Binder design against a streptococcal AraC family regulator

The starting design is an 88-residue minibinder that lies with one strand and one helix against an AraC family transcriptional regulator from Streptococcus. All structures here are models, and every binding outcome is a prediction computed from them rather than a measurement.

Target sequence: MIKEFNATVRYLESVLESEIDEREFLRISGYSVPMFSRLFSILTDMSLSEYVRLRKLTRAAMDIREGQAKIIDIALKYGYESSDSFAFAFKQFHQISPSQVRKGLPFKVLLPLQLSLTIQGGKEMDVRIEKKVGFTVAGLLRTAISNEVCPQVWEGTILMKS

Starting design: GFENPDLEVLSAGEPLFYTVEGDLWEAISYLVRDKETGRESLVIHYENLDNAGAPILDLQISNPTPGSKDKIEKTLPILLSIYRKLRQ

In silico complex, binder last:
């Protein structure tokens, strides 16, 4: 799960200048784009589309600083249809214009996201679940098997406690 | 508490409390710095207050922006699902 999440983020980085191949996305992530977008939003508190947009604007600023390409050509490279729409989005994120970045003023960097999950303990959670199952031991085993093949656990029966 | 020898804790958010699967959980967000790289990140530390046998879960997110209360709460069931799959 965490490895597949991070691999999907790396794939998205590789296609910032192009289109997502939905079959390849499914192969890497194990989820459709809409399903992965929901997971991404929960784990990161950022929409996937906003993340991709900000990654494009970050890479665009690097391209502006590091090269001689015209601003319109950089805008087109990252999927903007006009330099005006690019400049607006760029300034909203970076707080400065593309031309100011070219002149050497500092720009914002959103680094590629990475997740790490550290787990400590939890062997007694199995025993605790068996005590609920001493009410429900068979239920735990069925749930564990179902969780491997049932995405409903992801989407939300667990999320309803608040 | 959250402890990781590779990370320096820069700040800690207020404890948040949620009932998940009948148990009370505590979530604390930490802004941390990697001691080697200097990169900042967010760690959300989850601890079950009702069951000492439950796992302690630390989710590290490379973006240091604090998450909303709603997202922190919704994240815990997902992490528990991951934990349960890993121990099979």

The binder's edge strand pairs with a target strand, with backbone hydrogen bonds running from binder I56, D58, Q60 and S62 to target Q120, T118, S116 and Q114. The binder's helix sets I78, L79, I82 and Y83 against a hydrophobic surface that includes target I2, L39, I42, L43, L117 and I119. Binder S68 and K71 meet target D45. Each variant is compared with the parent sequence, meaning the best design up to that point, and every edit is in the binder.

The first variant combines L59F and S81E. L59, on the edge strand, only grazes target L43, S116 and L117, and S81, on the helix, has no lasting contact. The calculation favors the pair, and both are carried forward. The binder shifts, F59 rests against target L43 and L115, and binder L57 gains target L117. E81 stays clear of the interface, so the likelier cause is the larger ring filling hydrophobic space that leucine hardly reaches.

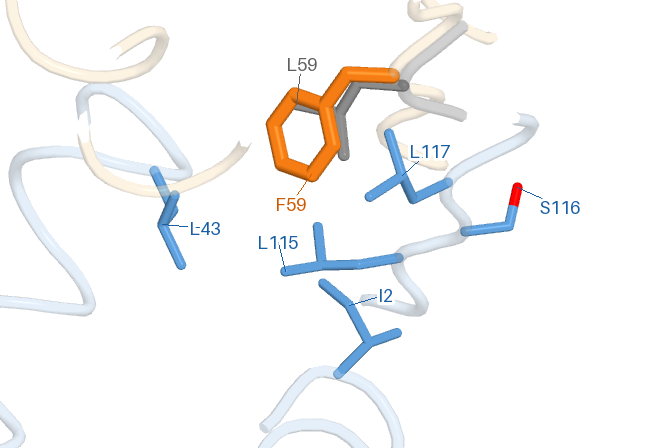
L59F near target L43, L115 and L117, with the old side chain gray, the new one orange and target residues blue. Only one of the repeated predictions is pictured each time, with dashes for its possible hydrogen bonds; the text counts only contacts that most of the models share.

Next come L24I, at a strand position away from the target, and R87Q, where the arginine near the helix end brushes target K123. The calculation is indifferent, and the parent sequence stays. Q87 lies against target K123, while binder N63 and Y83 gain hydrogen bonds to the target backbone. These added contacts bring no evident predicted gain.

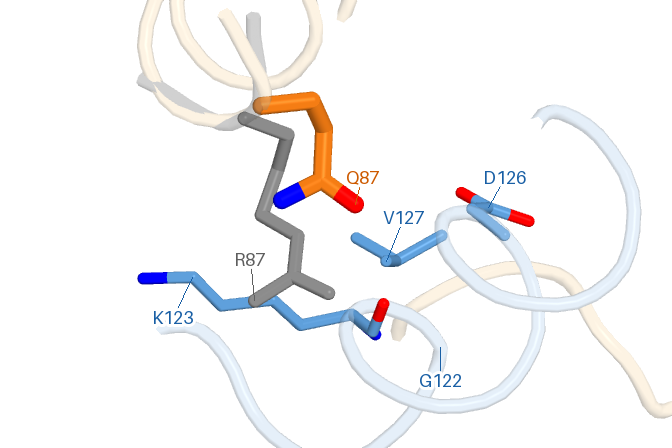
R87Q near target K123 and V127, with the old binder laid onto the new pose.

I61V shortens an edge-strand residue that touches target L115, and G67R adds a side chain to a loop that just reaches target D45. This variant is favored by the calculation and becomes the parent sequence. V61 keeps the contact with target L115. R67 lies along target T44 and D45 and hydrogen-bonds to the T44 backbone, and binder K71 now forms a salt bridge with D45. The added polar contacts are a plausible cause, although the valine may contribute.

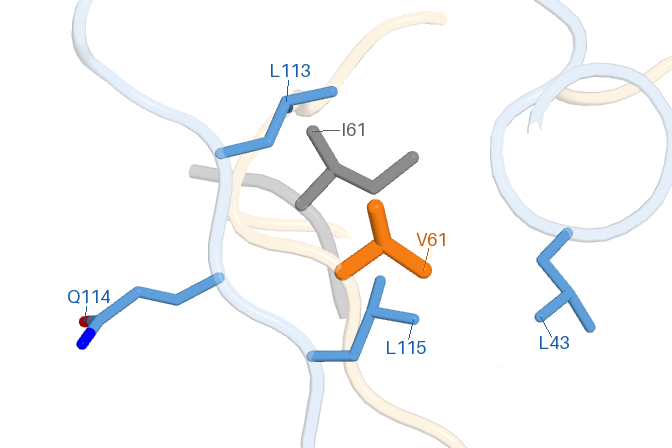
I61V beside target L43 and L115.

W25I alters a strand residue with no steady contact, V61Y the residue against target L115, and L79I a helix residue against target L117. The calculation strongly disfavors the set. No reliable placement of the binder emerges, so the reasons are conjecture: tyrosine may be too large for a site that accepts valine and isoleucine, and the other edits could disturb the binder's own packing.

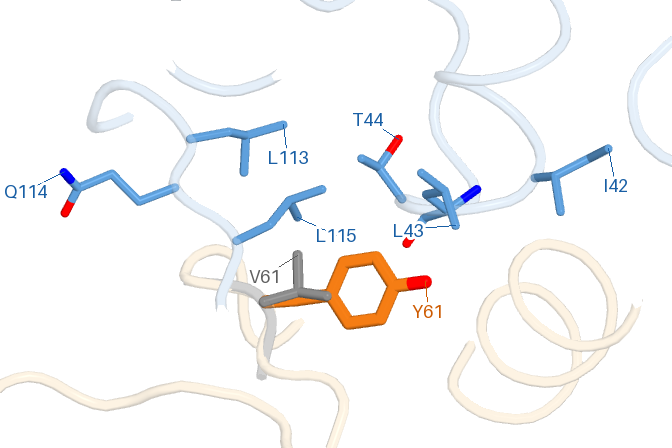
V61Y near target L43 and L115, with the variant laid onto the earlier design's pose.

Another variant joins T19A, away from the interface, with L57F and K71L. L57 touches target L117 and I119, while K71 touches target S41 and I42 and holds the salt bridge to D45. The result is heavily disfavored, and the model cannot settle on a complex. Leucine cannot form that salt bridge, and phenylalanine may crowd the paired strands, but the effects cannot be separated.

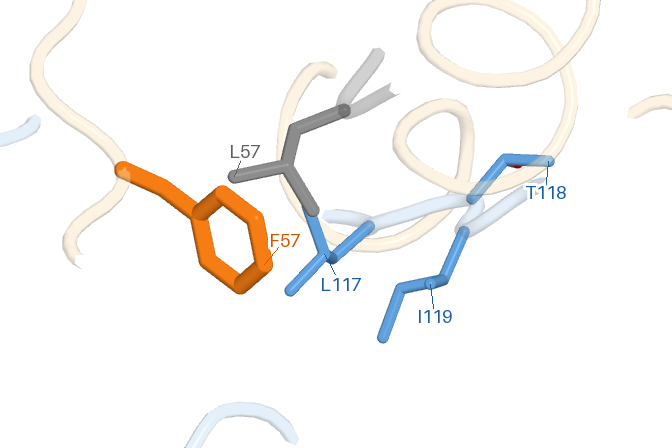
L57F near target L117 and I119, with the variant laid onto the earlier design's pose.

E21N, P55L and K74L follow. Loop residue E21 has no steady contact, P55 sits against target G122 just ahead of the edge strand, and K74 on the helix skims target I42. The calculation disfavors this variant by a wide margin and gives no dependable binding arrangement. Proline's restricted backbone may help position the strand, though the loss of K74 could also matter.

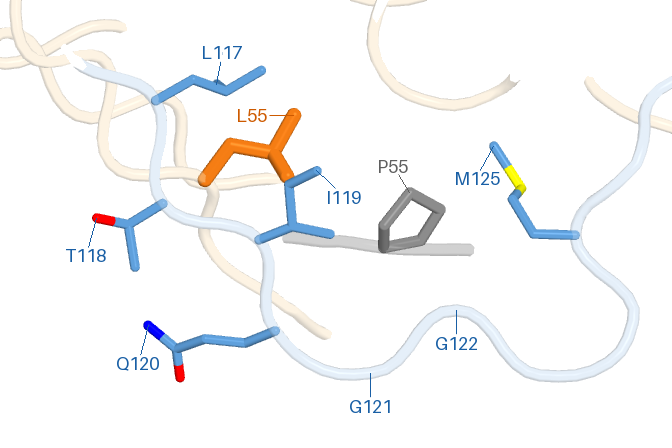
P55L near target I119, Q120 and G122, with the variant laid onto the earlier design's pose.

E21A changes that same non-contacting loop position, here with G53S and Q60L. G53 and Q60 form backbone hydrogen bonds with target K123 and S116, respectively. The variant is neither favored nor disfavored, and is not kept. S53 loses its bond and A21 only brushes target R128, but L60 keeps the strand pairing, as befits a bond that needs no particular side chain.

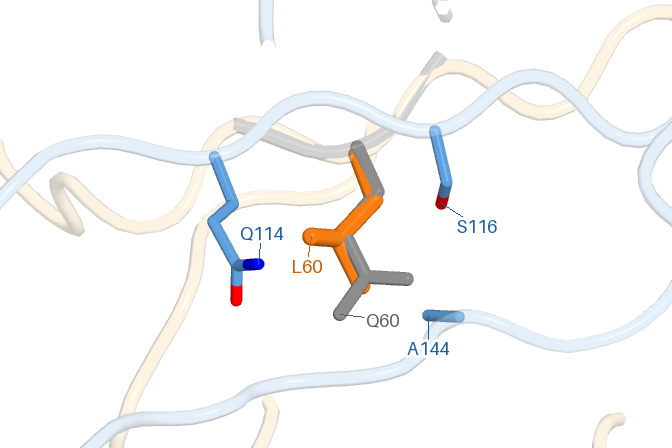
Q60L near target Q114 and S116, with the old binder laid onto the new pose.

S68E and T75I replace two small hydroxyl residues. S68 hydrogen-bonds to target D45 through both backbone and side chain, and T75, on the helix, bonds to the backbone of target I42 and touches L43. The pair is sharply disfavored by the calculation, with no trustworthy model of the complex. Either edit could be responsible: glutamate would bring a negative charge to target D45, and isoleucine has no hydroxyl to offer the target backbone.

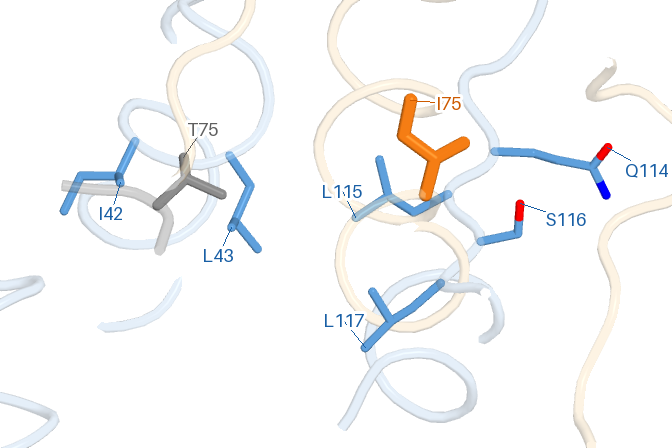
T75I near target I42 and L43, with the variant laid onto the earlier design's pose.

R39Q changes a residue on a neighboring binder strand that touches target L111, and P55E replaces the proline against target G122. The calculation strongly disfavors them. Q39 still reaches target L111, but E55 merely grazes target Q120, and the shifted binder loses the helix contacts from T75 to target L43 and from I82 to target L117. This again suggests a positioning role for the proline, without isolating it.

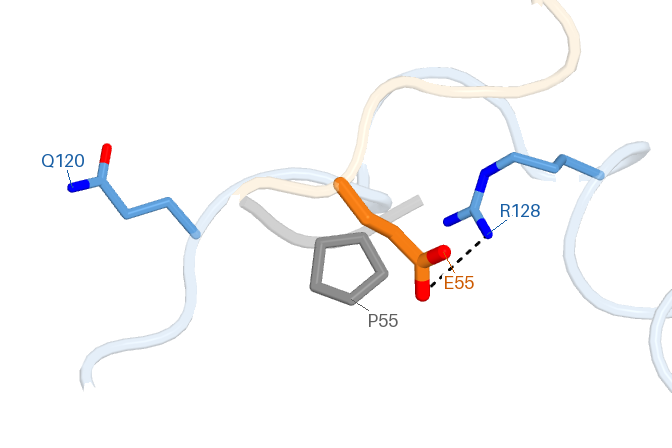
P55E near target Q120 and R128, with the old binder laid onto the new pose.

V20E, at a strand position off the interface, comes with R67G and I78L. R67 holds target T44 and D45, and I78 lies against target I42 and L43. This combination is markedly disfavored. L78 keeps those contacts and adds target L39, but G67 hardly reaches target D45, and both the S68 side-chain bond and the K71 salt bridge to it disappear. A loosened hold on D45 is a likely cause, though E20 might also destabilize the binder.

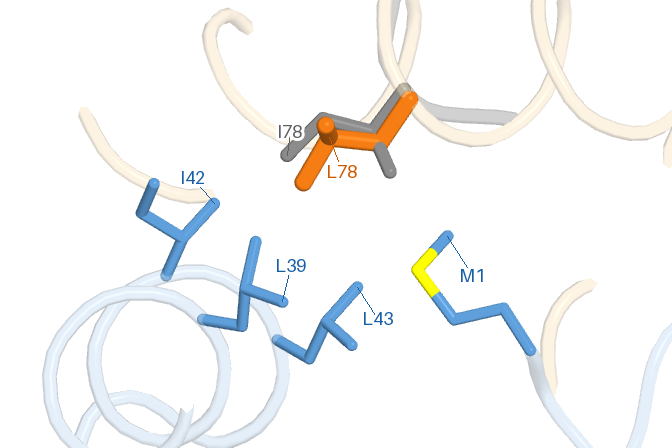
I78L near target L39, I42 and L43, with the old binder laid onto the new pose.

E21N returns alongside G53R and R84D. Of the old residues, only G53 engages the target, through its backbone bond to K123. The calculation shows no real preference, so the parent sequence stands. R53 bonds to the backbone of target G122 instead, and N21 and D84 make no steady contact. These positions appear tolerant, which makes E21N an unlikely cause of the earlier loss.

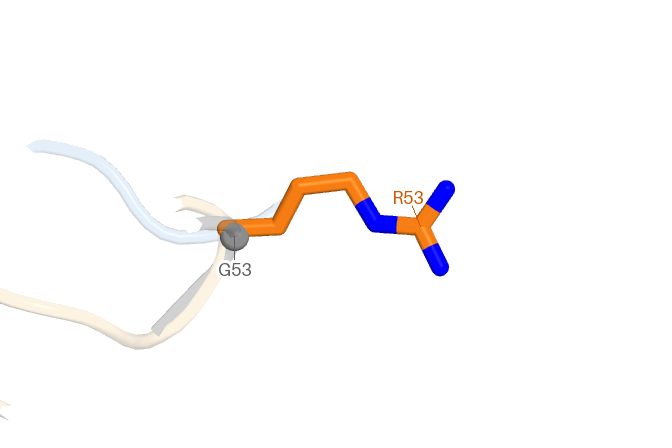
G53R with the old binder laid onto the new pose and no target residue close enough to be drawn.

R67Y replaces the arginine on target T44 and D45, while P77S and R84K alter helix positions without steady contacts. The variant is strongly disfavored by the calculation. Y67 touches target L43, T44 and D45 and bonds to the L43 backbone, yet binder S68 loses its bonds to D45 and binder N63 leaves target L113. The rigid ring may displace the loop, although P77S could also reshape the helix.

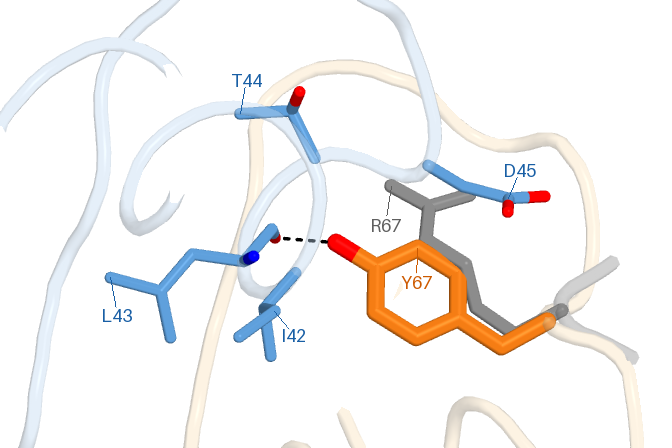
R67Y near target L43, T44 and D45, with the old binder laid onto the new pose.

The next variant carries I56T, N63L and T65R. I56 pairs through its backbone with target Q120, loop residue N63 touches target L113, and nearby T65 has no steady contact. The calculation favors it, and all three edits enter the parent sequence. T56 preserves the pairing, L63 moves onto target M46, and R65 lightly touches target D45 and M46. Binder R39 also gains a bond to the backbone of target P112, and P55 reaches target I119. Leucine against methionine is a reasonable source of the gain, but no edit is tested alone.

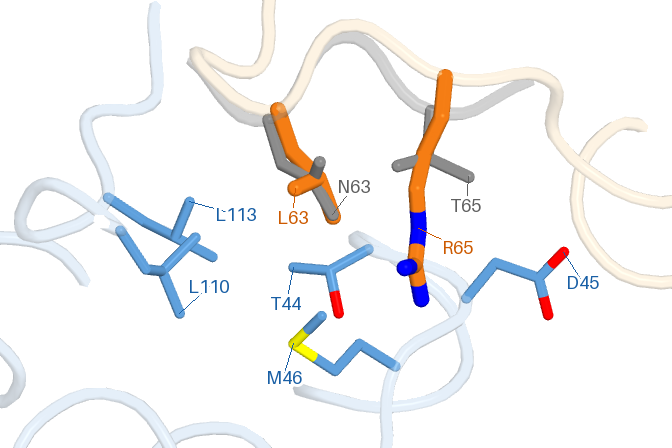
N63L and T65R near target D45, M46 and L113, with the old binder laid onto the new pose.

Q60L is tried again, now with L86M. Q60 pairs with target S116, and L86, late in the helix, touches target V127. The calculation rates this about level with the parent sequence, which is retained. L60 again keeps the backbone bond. M86 moves to target I119 as binder P55 leaves it, apparently an even exchange of hydrophobic contacts.

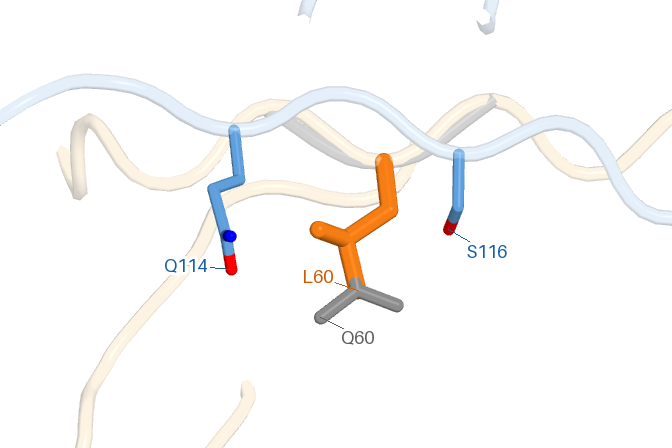
Q60L beside target Q114 and S116, with the old binder laid onto the new pose.

Q60E and R67E put acids at the position paired with target S116 and the one against target T44 and D45. The calculation disfavors this heavily. E60 keeps the pairing and adds a hydrogen bond to target S116, but E67 makes only faint contact. Binder K71 loses its salt bridge and T75 leaves target L43. Repulsion between E67 and target D45 is the most natural reading.

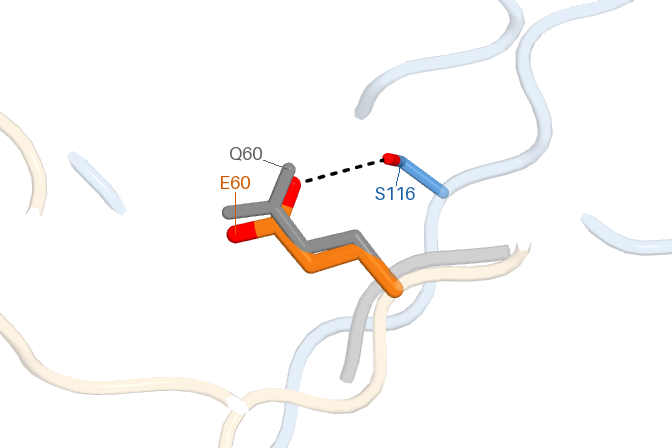
Q60E beside target S116.

E36D changes a loop residue with no steady contact, and R67Q again replaces the arginine on target T44 and D45. The outcome is essentially unchanged, and neither edit is adopted. Q67 bonds to the backbone of target L43 and touches D45, while binder S68 and K71 keep their bonds. A positive charge therefore seems unnecessary here, and a flexible hydrogen-bond donor that leaves its neighbors in place may suffice.

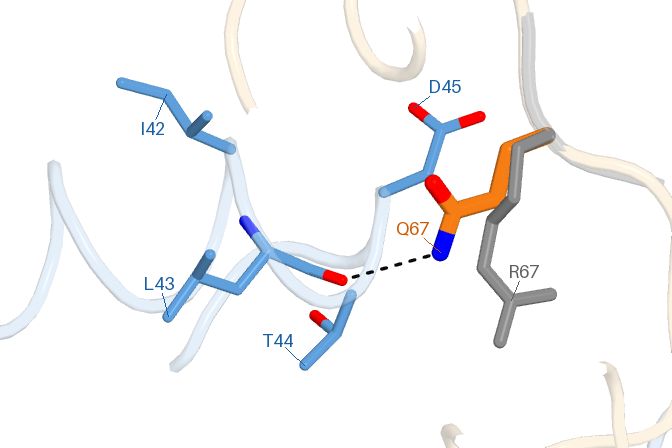
R67Q near target L43, T44 and D45, with the old binder laid onto the new pose.

N4V alters a loop away from the target, and G53N a glycine that now only skims target G122 and K123. The calculation favors neither the variant nor the parent sequence, which stays. N53 forms backbone bonds with both target residues, while binder P55 loses target I119. As with serine and arginine here, the loop's contacts rearrange without evident benefit.

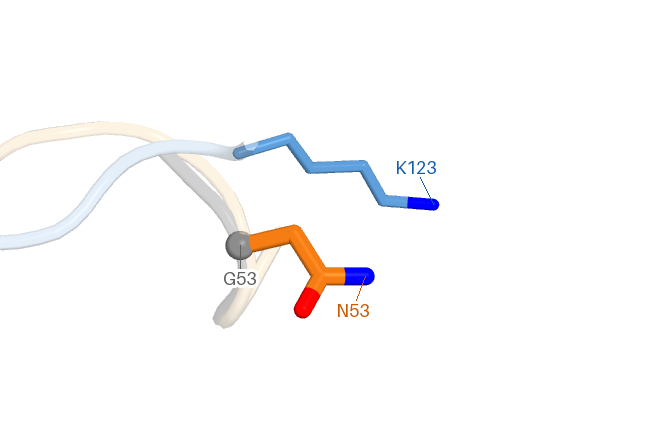
G53N beside target K123, with the old binder laid onto the new pose.

The best design overall carries I56T, L59F, I61V, N63L, T65R, G67R and S81E. The calculation strongly favors it over the start and models its interface with confidence.

Final design: GFENPDLEVLSAGEPLFYTVEGDLWEAISYLVRDKETGRESLVIHYENLDNAGAPTLDFQVSLPRPRSKDKIEKTLPILLEIYRKLRQ

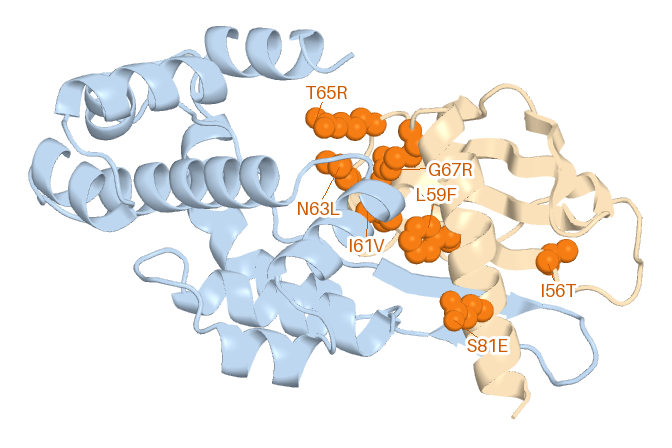
The whole final complex, with the target pale blue, the binder pale orange and side chains that differ from the start as orange spheres.

The predictions favor a binder that pairs its backbone with target Q114 to Q120 and covers the adjoining hydrophobic surface. On the binder, that means phenylalanine at 59 against target L43 and L115, modest aliphatic residues at 57 and 61, leucine at 63 against target M46, and a helix face of I78, L79, I82 and Y83. Around target I42 to D45, they favor polar partners: arginine or glutamine at binder 67, with S68, K71 and T75 retained. Binder positions 21, 53 and 60 tolerate some variety, and added contacts alone do not ensure a predicted gain.

The calculation disfavors variants with acids facing target D45, glycine or tyrosine at binder 67, aromatics at 57 or 61, hydrophobic replacements for K71 or T75, or loss of P55. Each of these comes with other edits, so the best-supported advice is the recurring one: preserve the binder's hydrogen bonds and salt bridge to target D45.